# Editing a minibinder against a Clavibacter 2'-5' RNA ligase family protein

The target is a 2'-5' RNA ligase family protein from Clavibacter, and the binder has 69 residues. Every structure and outcome here is computed, not measured.

Target: MWRALADAGIPSLADHAGTTNRPHVTLLAAHGLGGSGDDAVRGIVASAPLPTLRLGGLLVFGVPPRGLVLARQVVVDEALLALHGRIHAAVDSSLAEPTADGDDADDDGDPVEVVPHTRPGSWTPHVSLALRLTTEQLGEAVAALGRMDPLDAPAAGLRRWDPRDRTTTELA

Starting design: QRSAADYTYLALPLPPSPDDPNESEIEREMRRLIELFLAKGDYAAAKAVRRLLYGDGYGDGYADAYDDQ

Co-folded model of the target and the binder:
């Protein structure tokens, strides 16, 4: 199997260590956001334990003929909803404060833009499994996954990914 | 409009499975999808799952499905 992956241009899965992209639940996505809110976010996550992530069934994002995304549902319980709301409030407050060290705008000077579907009231928490599927591929993927038992897992931290310098910053 | 690859993400990573310090249950599911697509000869789909599993950065499934194409 690993030789077939290499022959197809897919490197051995066993050779990946220390990657930043392990399965995750996105709380907030934004264009132009830097680290100005990090201290406030650290304060939030230091004040209470991180929630248990409760994975349920399957979700599909998108509509044909666009490529479809297959994901696992994350149940929105009170602890997760409270953390999500507090994170967004902290980021919004940091963006409202004037600062001399604010690099929270893109190179064109546009303001920071939080992606609307990650905001409170519009958020559907999930863990992505596959991207850019056709309808046929989606059906095959669901069949191959088979029985999908509920899964509870404690969140393993809170991280900020910065695409400009391709780094992660640990916030919890 | 912005591409999802250009977003900053705040995210909660999943832990490894209790049975394996190096692999979550979700990673096992994603590896089964890679094997499916390889068996069908759909190397682009296999690569897309592998890139999501082992590439750099975080993502968001809604953004990946709906952002400007």
């Amino acid at each position: 199997m690993w030789r077939a992956l290499a022959d197809a241009g897919i490197p051995s899965l066993a050779d990946h260590a220390g990657t930043t992209n392990r399965p995750h639940v996105t709380l907030l996505a934004a264009h132009g956001l830097g680290g100005s809110g990090d201290d406030a976010v650290r304060g939030i996550v230091a004040s209470a334990p991180l929630p248990t992530l409760r994975l349920g069934g399957l979700l599909v994002f998108g509509v044909p003929p666009r490529g479809l995304v297959l994901a696992r549902q994350v149940v929105v319980d009170e602890a997760l909803l409270a953390l999500h709301g507090r994170i967004h409030a902290a980021v919004d407050s940091s963006l409202a404060e004037p600062t001399a060290d604010g690099d929270d705008a893109d190179d064109d000077g546009d303001p920071v833009e939080v992606v609307p579907h990650t905001r409170p009231g519009s958020w559907t928490p999930h863990v992505s499994l596959a991207l850019r599927l056709t309808t046929e591929q989606l059906g095959e993927a669901v069949a191959a996954l088979g029985r999908m038992d509920p899964l509870d897992a404690p969140a393993a931290g809170l991280r900020r990914w910065d695409p400009r310098d391709r780094t992660t910053t640990e916030l919890a | 409009q912005r591409s999802a690859a250009d977003y900053t993400y705040l995210a909660l990573p999943l832990p490894p499975s209790p049975d394996d310090p190096n692999e979550s249950e979700i990673e096992r599911e994603m590896r089964r999808l890679i094997e499916l697509f390889l068996a069908k000869g759909d190397y682009a789909a296999a690569k897309a799952v592998r890139r999501l599993l082992y590439g750099d950065g975080y993502g968001d499934g809604y953004a990946d499905a709906y952002d400007d194409q």

The binder's strand, T8 to P13, pairs with target backbone on both sides, along V25 to A30 and A156 to W161. Its first helix lies against target L129, A141 and L145, its second reaches target I10 and L131, and its third meets target F61 and H117. This is the first working design.

## Step 1

With D to E at position 6 and N to Q at position 22, binding is expected to weaken. Loop residue D6 only grazes the target, whereas E6 reaches target T26, A29 and W161, apparently competing with binder Y9, which loses its W161 packing. Binder Q22 drops a backbone hydrogen bond to target R22. Either edit could be responsible, and neither stays.

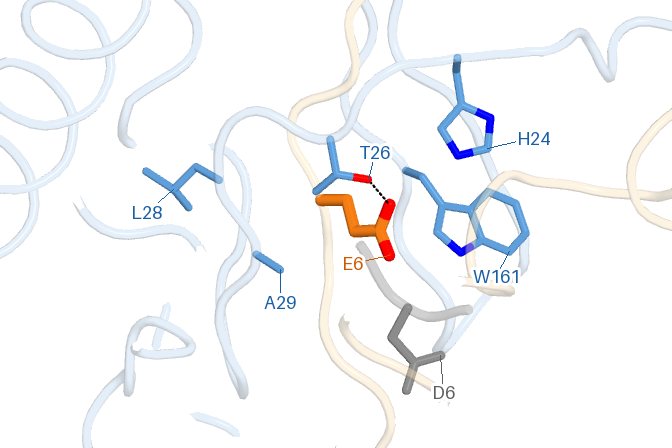
D to E at position 6, old binder overlaid on the new pose, with the old side chain gray, the new orange and target residues, including T26 and W161, blue. In every panel, a dashed line is a polar contact in that particular model; the text goes by what most predictions agree on, which may be fewer bonds.

## Step 2

With L to F at position 10 and L to M at position 14, predicted binding is about as strong as before. On the strand, F10 adds hydrophobic neighbours, including target L33, V91 and L158. In the following loop, M14 trades target L53 for L55. The extra packing brings no evident net benefit, so both leucines stay.

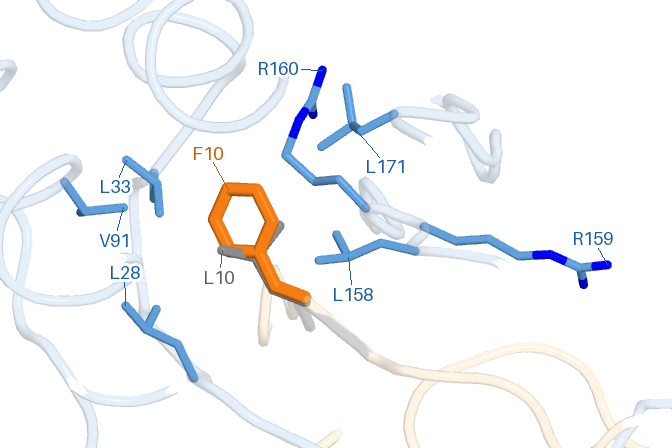
L to F at position 10, among target L28, L33, V91 and L158.

## Step 3

When D to Q at position 56 is introduced, the modelled complex is tighter. This loop residue loses its salt bridge to target R166 but still rests against target W161. Nearby, binder L53 gains a backbone hydrogen bond with target R22, so the neutral amide may let this segment settle better. The edit is kept.

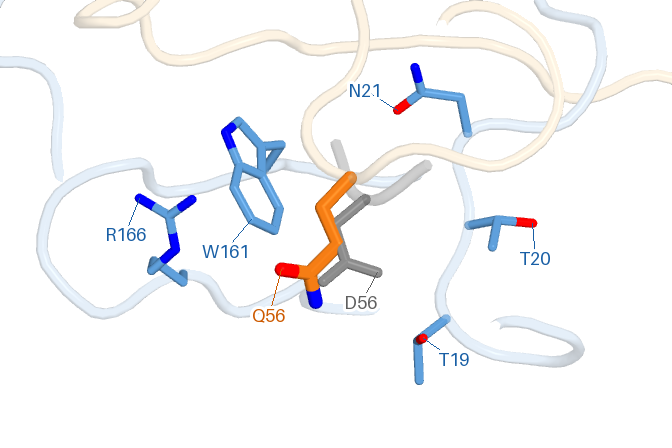
D to Q at position 56, near target W161 and R166.

## Step 4

Compared with the working design, the binder carrying D to N at position 6 shows a large loss of predicted affinity. Unlike the loosely placed aspartate, N6 hydrogen-bonds to target A30 and L33, originally partners of binder T8. The pose shifts, suggesting that the strand slips out of register. D6 stays.

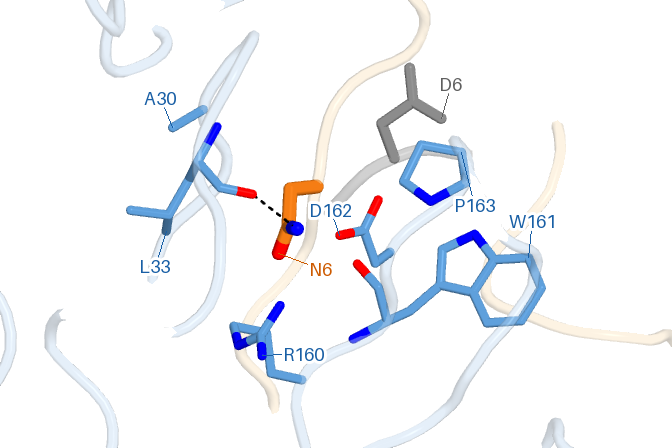
D to N at position 6, old binder overlaid on the new pose, near target A30 and L33.

## Step 5

The pair D to K at position 64 and D to N at position 67 is predicted to underperform the working design. In the third helix, position 64 moves from target L131 to target R132, where lysine's positive charge is probably repelled. Position 67 loses its faint contact with target V115 and H117. The effects are not separated, and both edits are dropped.

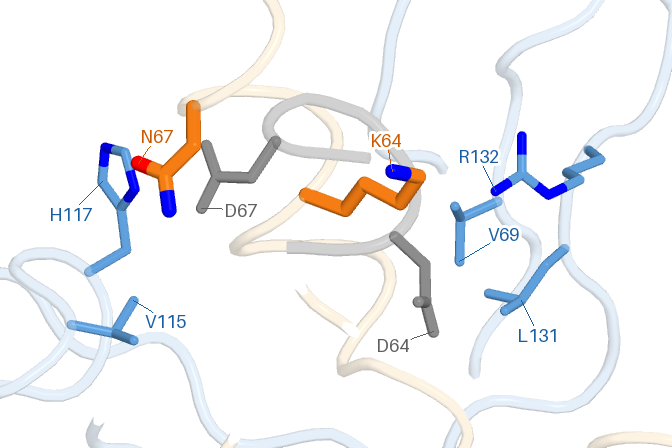
D to K at position 64 and D to N at position 67, with target H117, L131 and R132.

## Step 6

The variant with A to S at position 63 is expected to bind on par with the working design. Alanine in the third helix only brushes target H117, while serine hydrogen-bonds to it, perhaps merely replacing a bond to water. A63 stays.

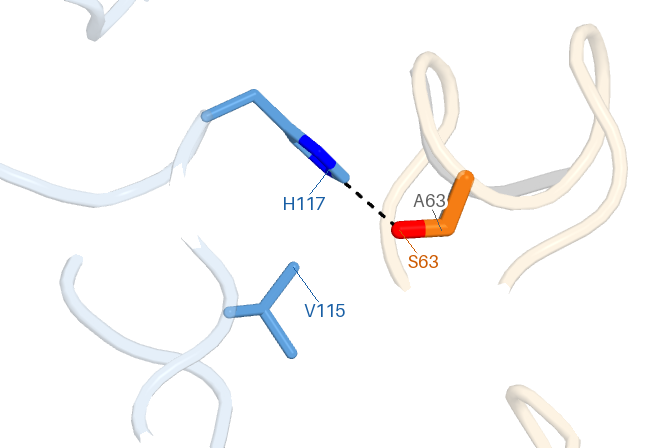
A to S at position 63, beside target V115 and H117.

## Step 7

With L to A at position 14 and A to M at position 65, computed binding is far weaker. Binder A14 loses leucine's backbone bond to target P23 and its packing against P23, H24 and L53. Binder M65 keeps target F61 but exchanges V69 for G62. The pose shifts, plausibly because an anchor at position 14 is gone, though M65 may contribute. Neither edit stays.

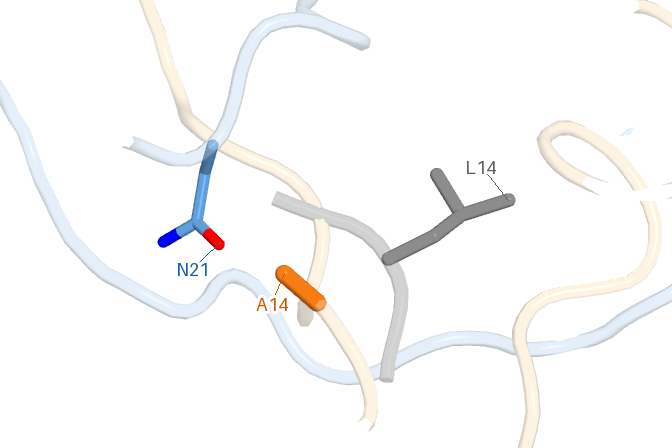
L to A at position 14, old binder overlaid on the new pose, with target N21.

## Step 8

When N to E at position 22 and E to F at position 25 are introduced, the predicted complex is weaker. Binder E22 loses the backbone bond to target R22, as Q22 did. In the first helix, F25 touches target L151 just as glutamate does, finding no new partner for its ring. Both edits are dropped.

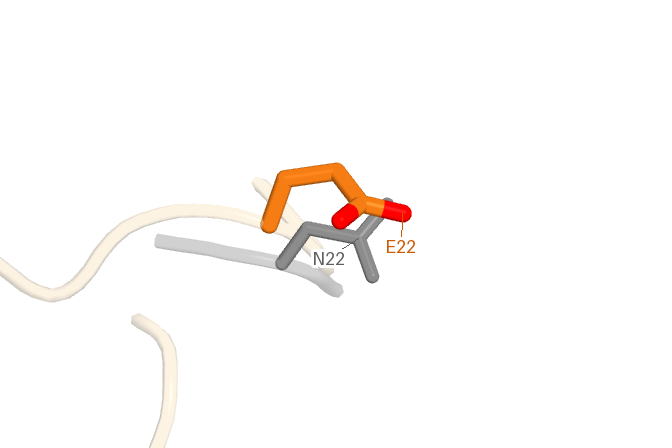
N to E at position 22, with no target residue close enough to draw.

## Step 9

Relative to the working design, S to T at position 24 lowers predicted affinity. This loop position loses its glancing contact with target P23, while binder L52, L53 and Y58 lose backbone bonds to target N21 and R22. Local contacts do not explain that distant effect. S24 stays.

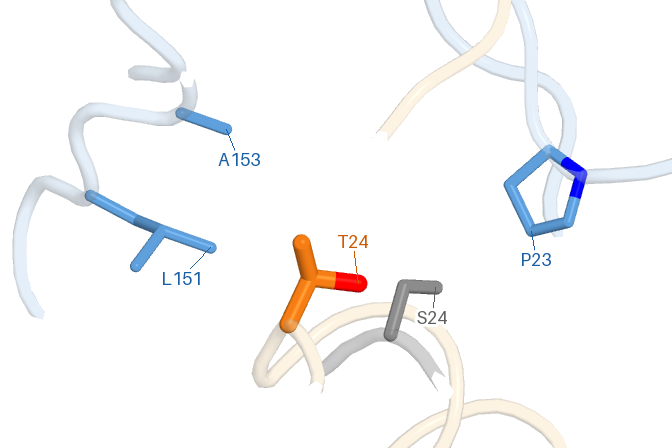
S to T at position 24, near target P23, L151 and A153.

## Step 10

The edit R to P at position 51 falls short of the working design in the prediction. Arginine hardly engages target N21, and proline makes no lasting contact. Lacking a backbone NH, proline may disturb the second helix. R51 stays.

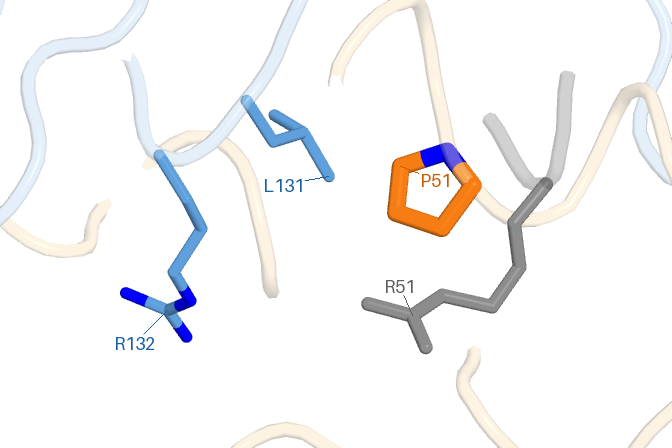
R to P at position 51, with target L131 and R132.

## Step 11

The variant with P to A at position 15 and R to H at position 50 is expected to bind more strongly. Loop residue A15 gives up packing against target A153 but gains a backbone bond with P154, plausibly through the NH that proline lacks. In the second helix, H50 keeps target I10 and loses P11. Both edits carry forward, their individual shares unknown.

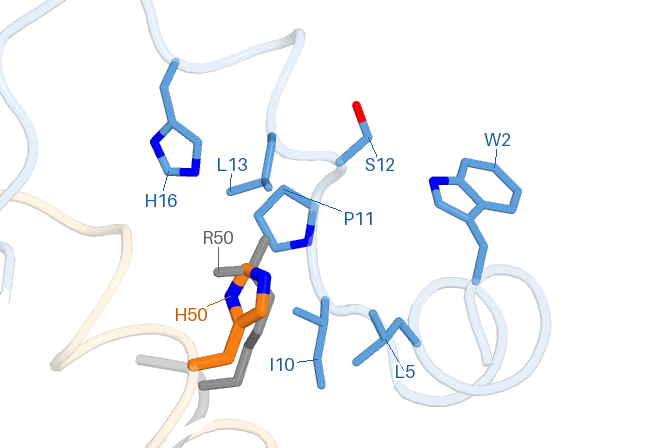
R to H at position 50, near target L5, I10 and P11.

## Step 12

With Y to E at position 62, modelled binding is weaker than in the working design. Tyrosine in the third helix lies against target F61 and H117, whereas glutamate only skims target H24, T26, S128 and L131. A carboxylate probably cannot replace that aromatic packing. Y62 stays.

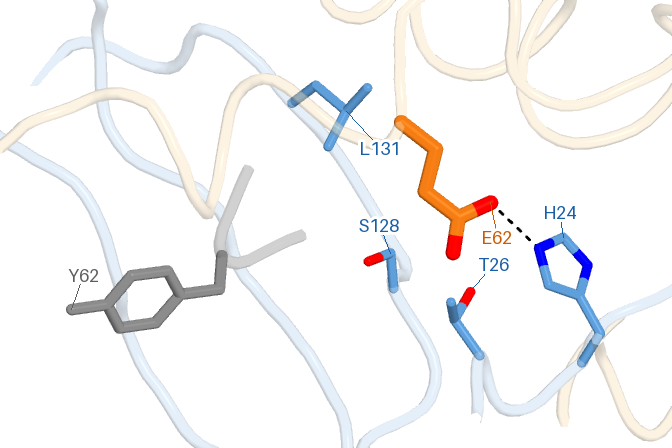
Y to E at position 62, old binder overlaid on the new pose, with target H24, T26, S128 and L131.

## Step 13

When Q to A at position 1 is introduced, predicted binding is essentially no different. Neither residue holds a target contact, consistent with a free chain end. Q1 stays.

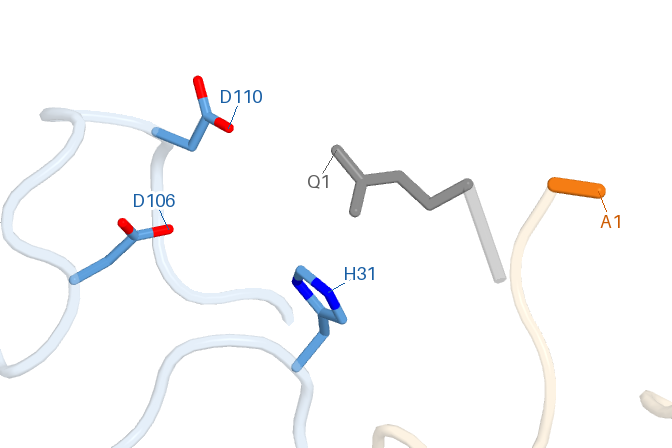
Q to A at position 1, with target H31, D106 and D110.

## Step 14

Against the working design, the binder carrying L to Y at position 52 shows a steep drop in predicted affinity. Leucine in the second helix nestles against target S128, L129 and L131. Tyrosine adds a hydrogen bond to S128 but loses L129, suggesting that its larger, polar-tipped ring fits poorly. L52 stays.

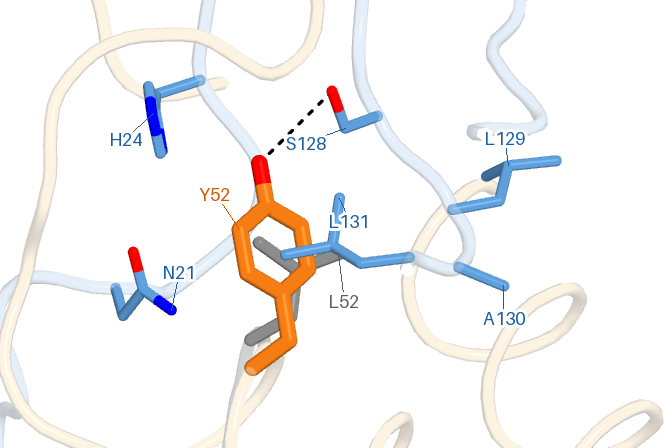
L to Y at position 52, beside target S128, L129 and L131.

## Step 15

The edit P to F at position 16 is predicted to outperform the working design. Proline in this loop scarcely reaches target R22, while phenylalanine lies against it. Aromatic rings pair well with arginine, which may explain the gain. The edit is kept.

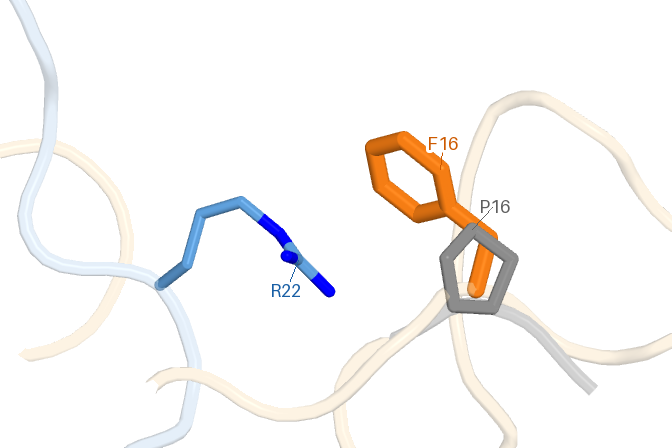
P to F at position 16, beside target R22.

## Step 16

The variant with F to T at position 37 is expected to bind more weakly. Phenylalanine in the first helix covers target L133 and Q137. Threonine only grazes L133 and is presumably too short for this patch. F37 stays.

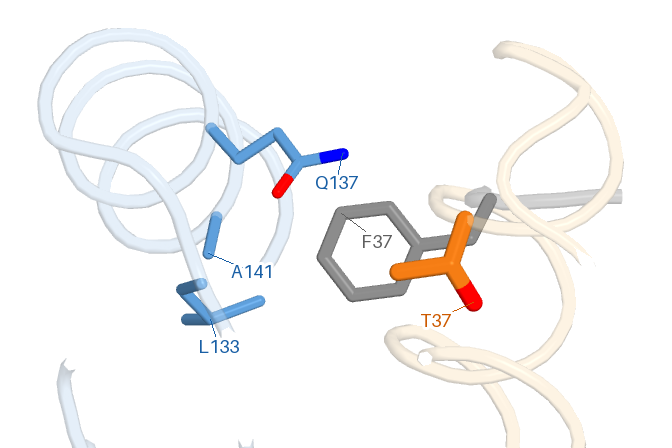
F to T at position 37, near target L133, Q137 and A141.

## The resulting design

Best design: QRSAADYTYLALPLAFSPDDPNESEIEREMRRLIELFLAKGDYAAAKAVHRLLYGQGYGDGYADAYDDQ

It carries P to A at position 15, P to F at position 16, R to H at position 50 and D to Q at position 56. Its predicted binding is far better than the starting design's, and its interface is confidently modelled.

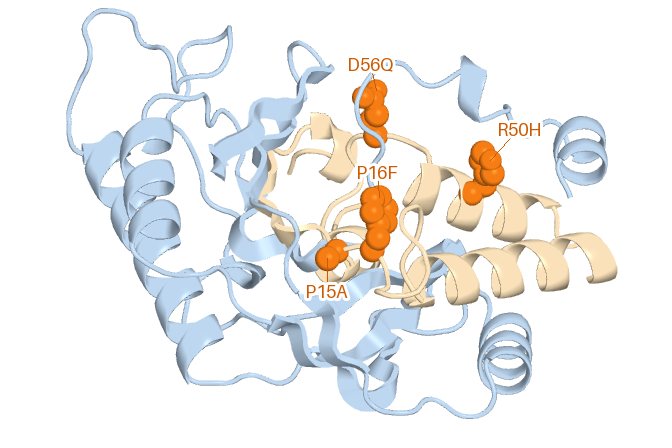
The final complex, with the target pale blue, the binder pale orange and changed side chains as orange spheres.

## What this target wants

The predictions favor a binder whose strand at positions 8 to 13 stays paired on both sides, preceded by D6 and followed by a sizeable hydrophobic residue at 14. In the helices, they favor aromatic F37 against target L133, aromatic Y62 against target F61 and H117, and aliphatic L52 against target L129. In the loops, they favor an aromatic ring at 16 beside target R22 and neutral glutamine at 56. Binder A15 and H50 are supported only as a pair.

They disfavor E or N at binder position 6, threonine at 24 or 37, proline at 51, tyrosine at 52 and glutamate at 62. Paired edits also caution, less firmly, against shrinking L14, replacing N22 or placing lysine beside target R132. An added hydrogen bond does not by itself improve predicted binding, so it should be weighed against any packing or backbone pairing it displaces.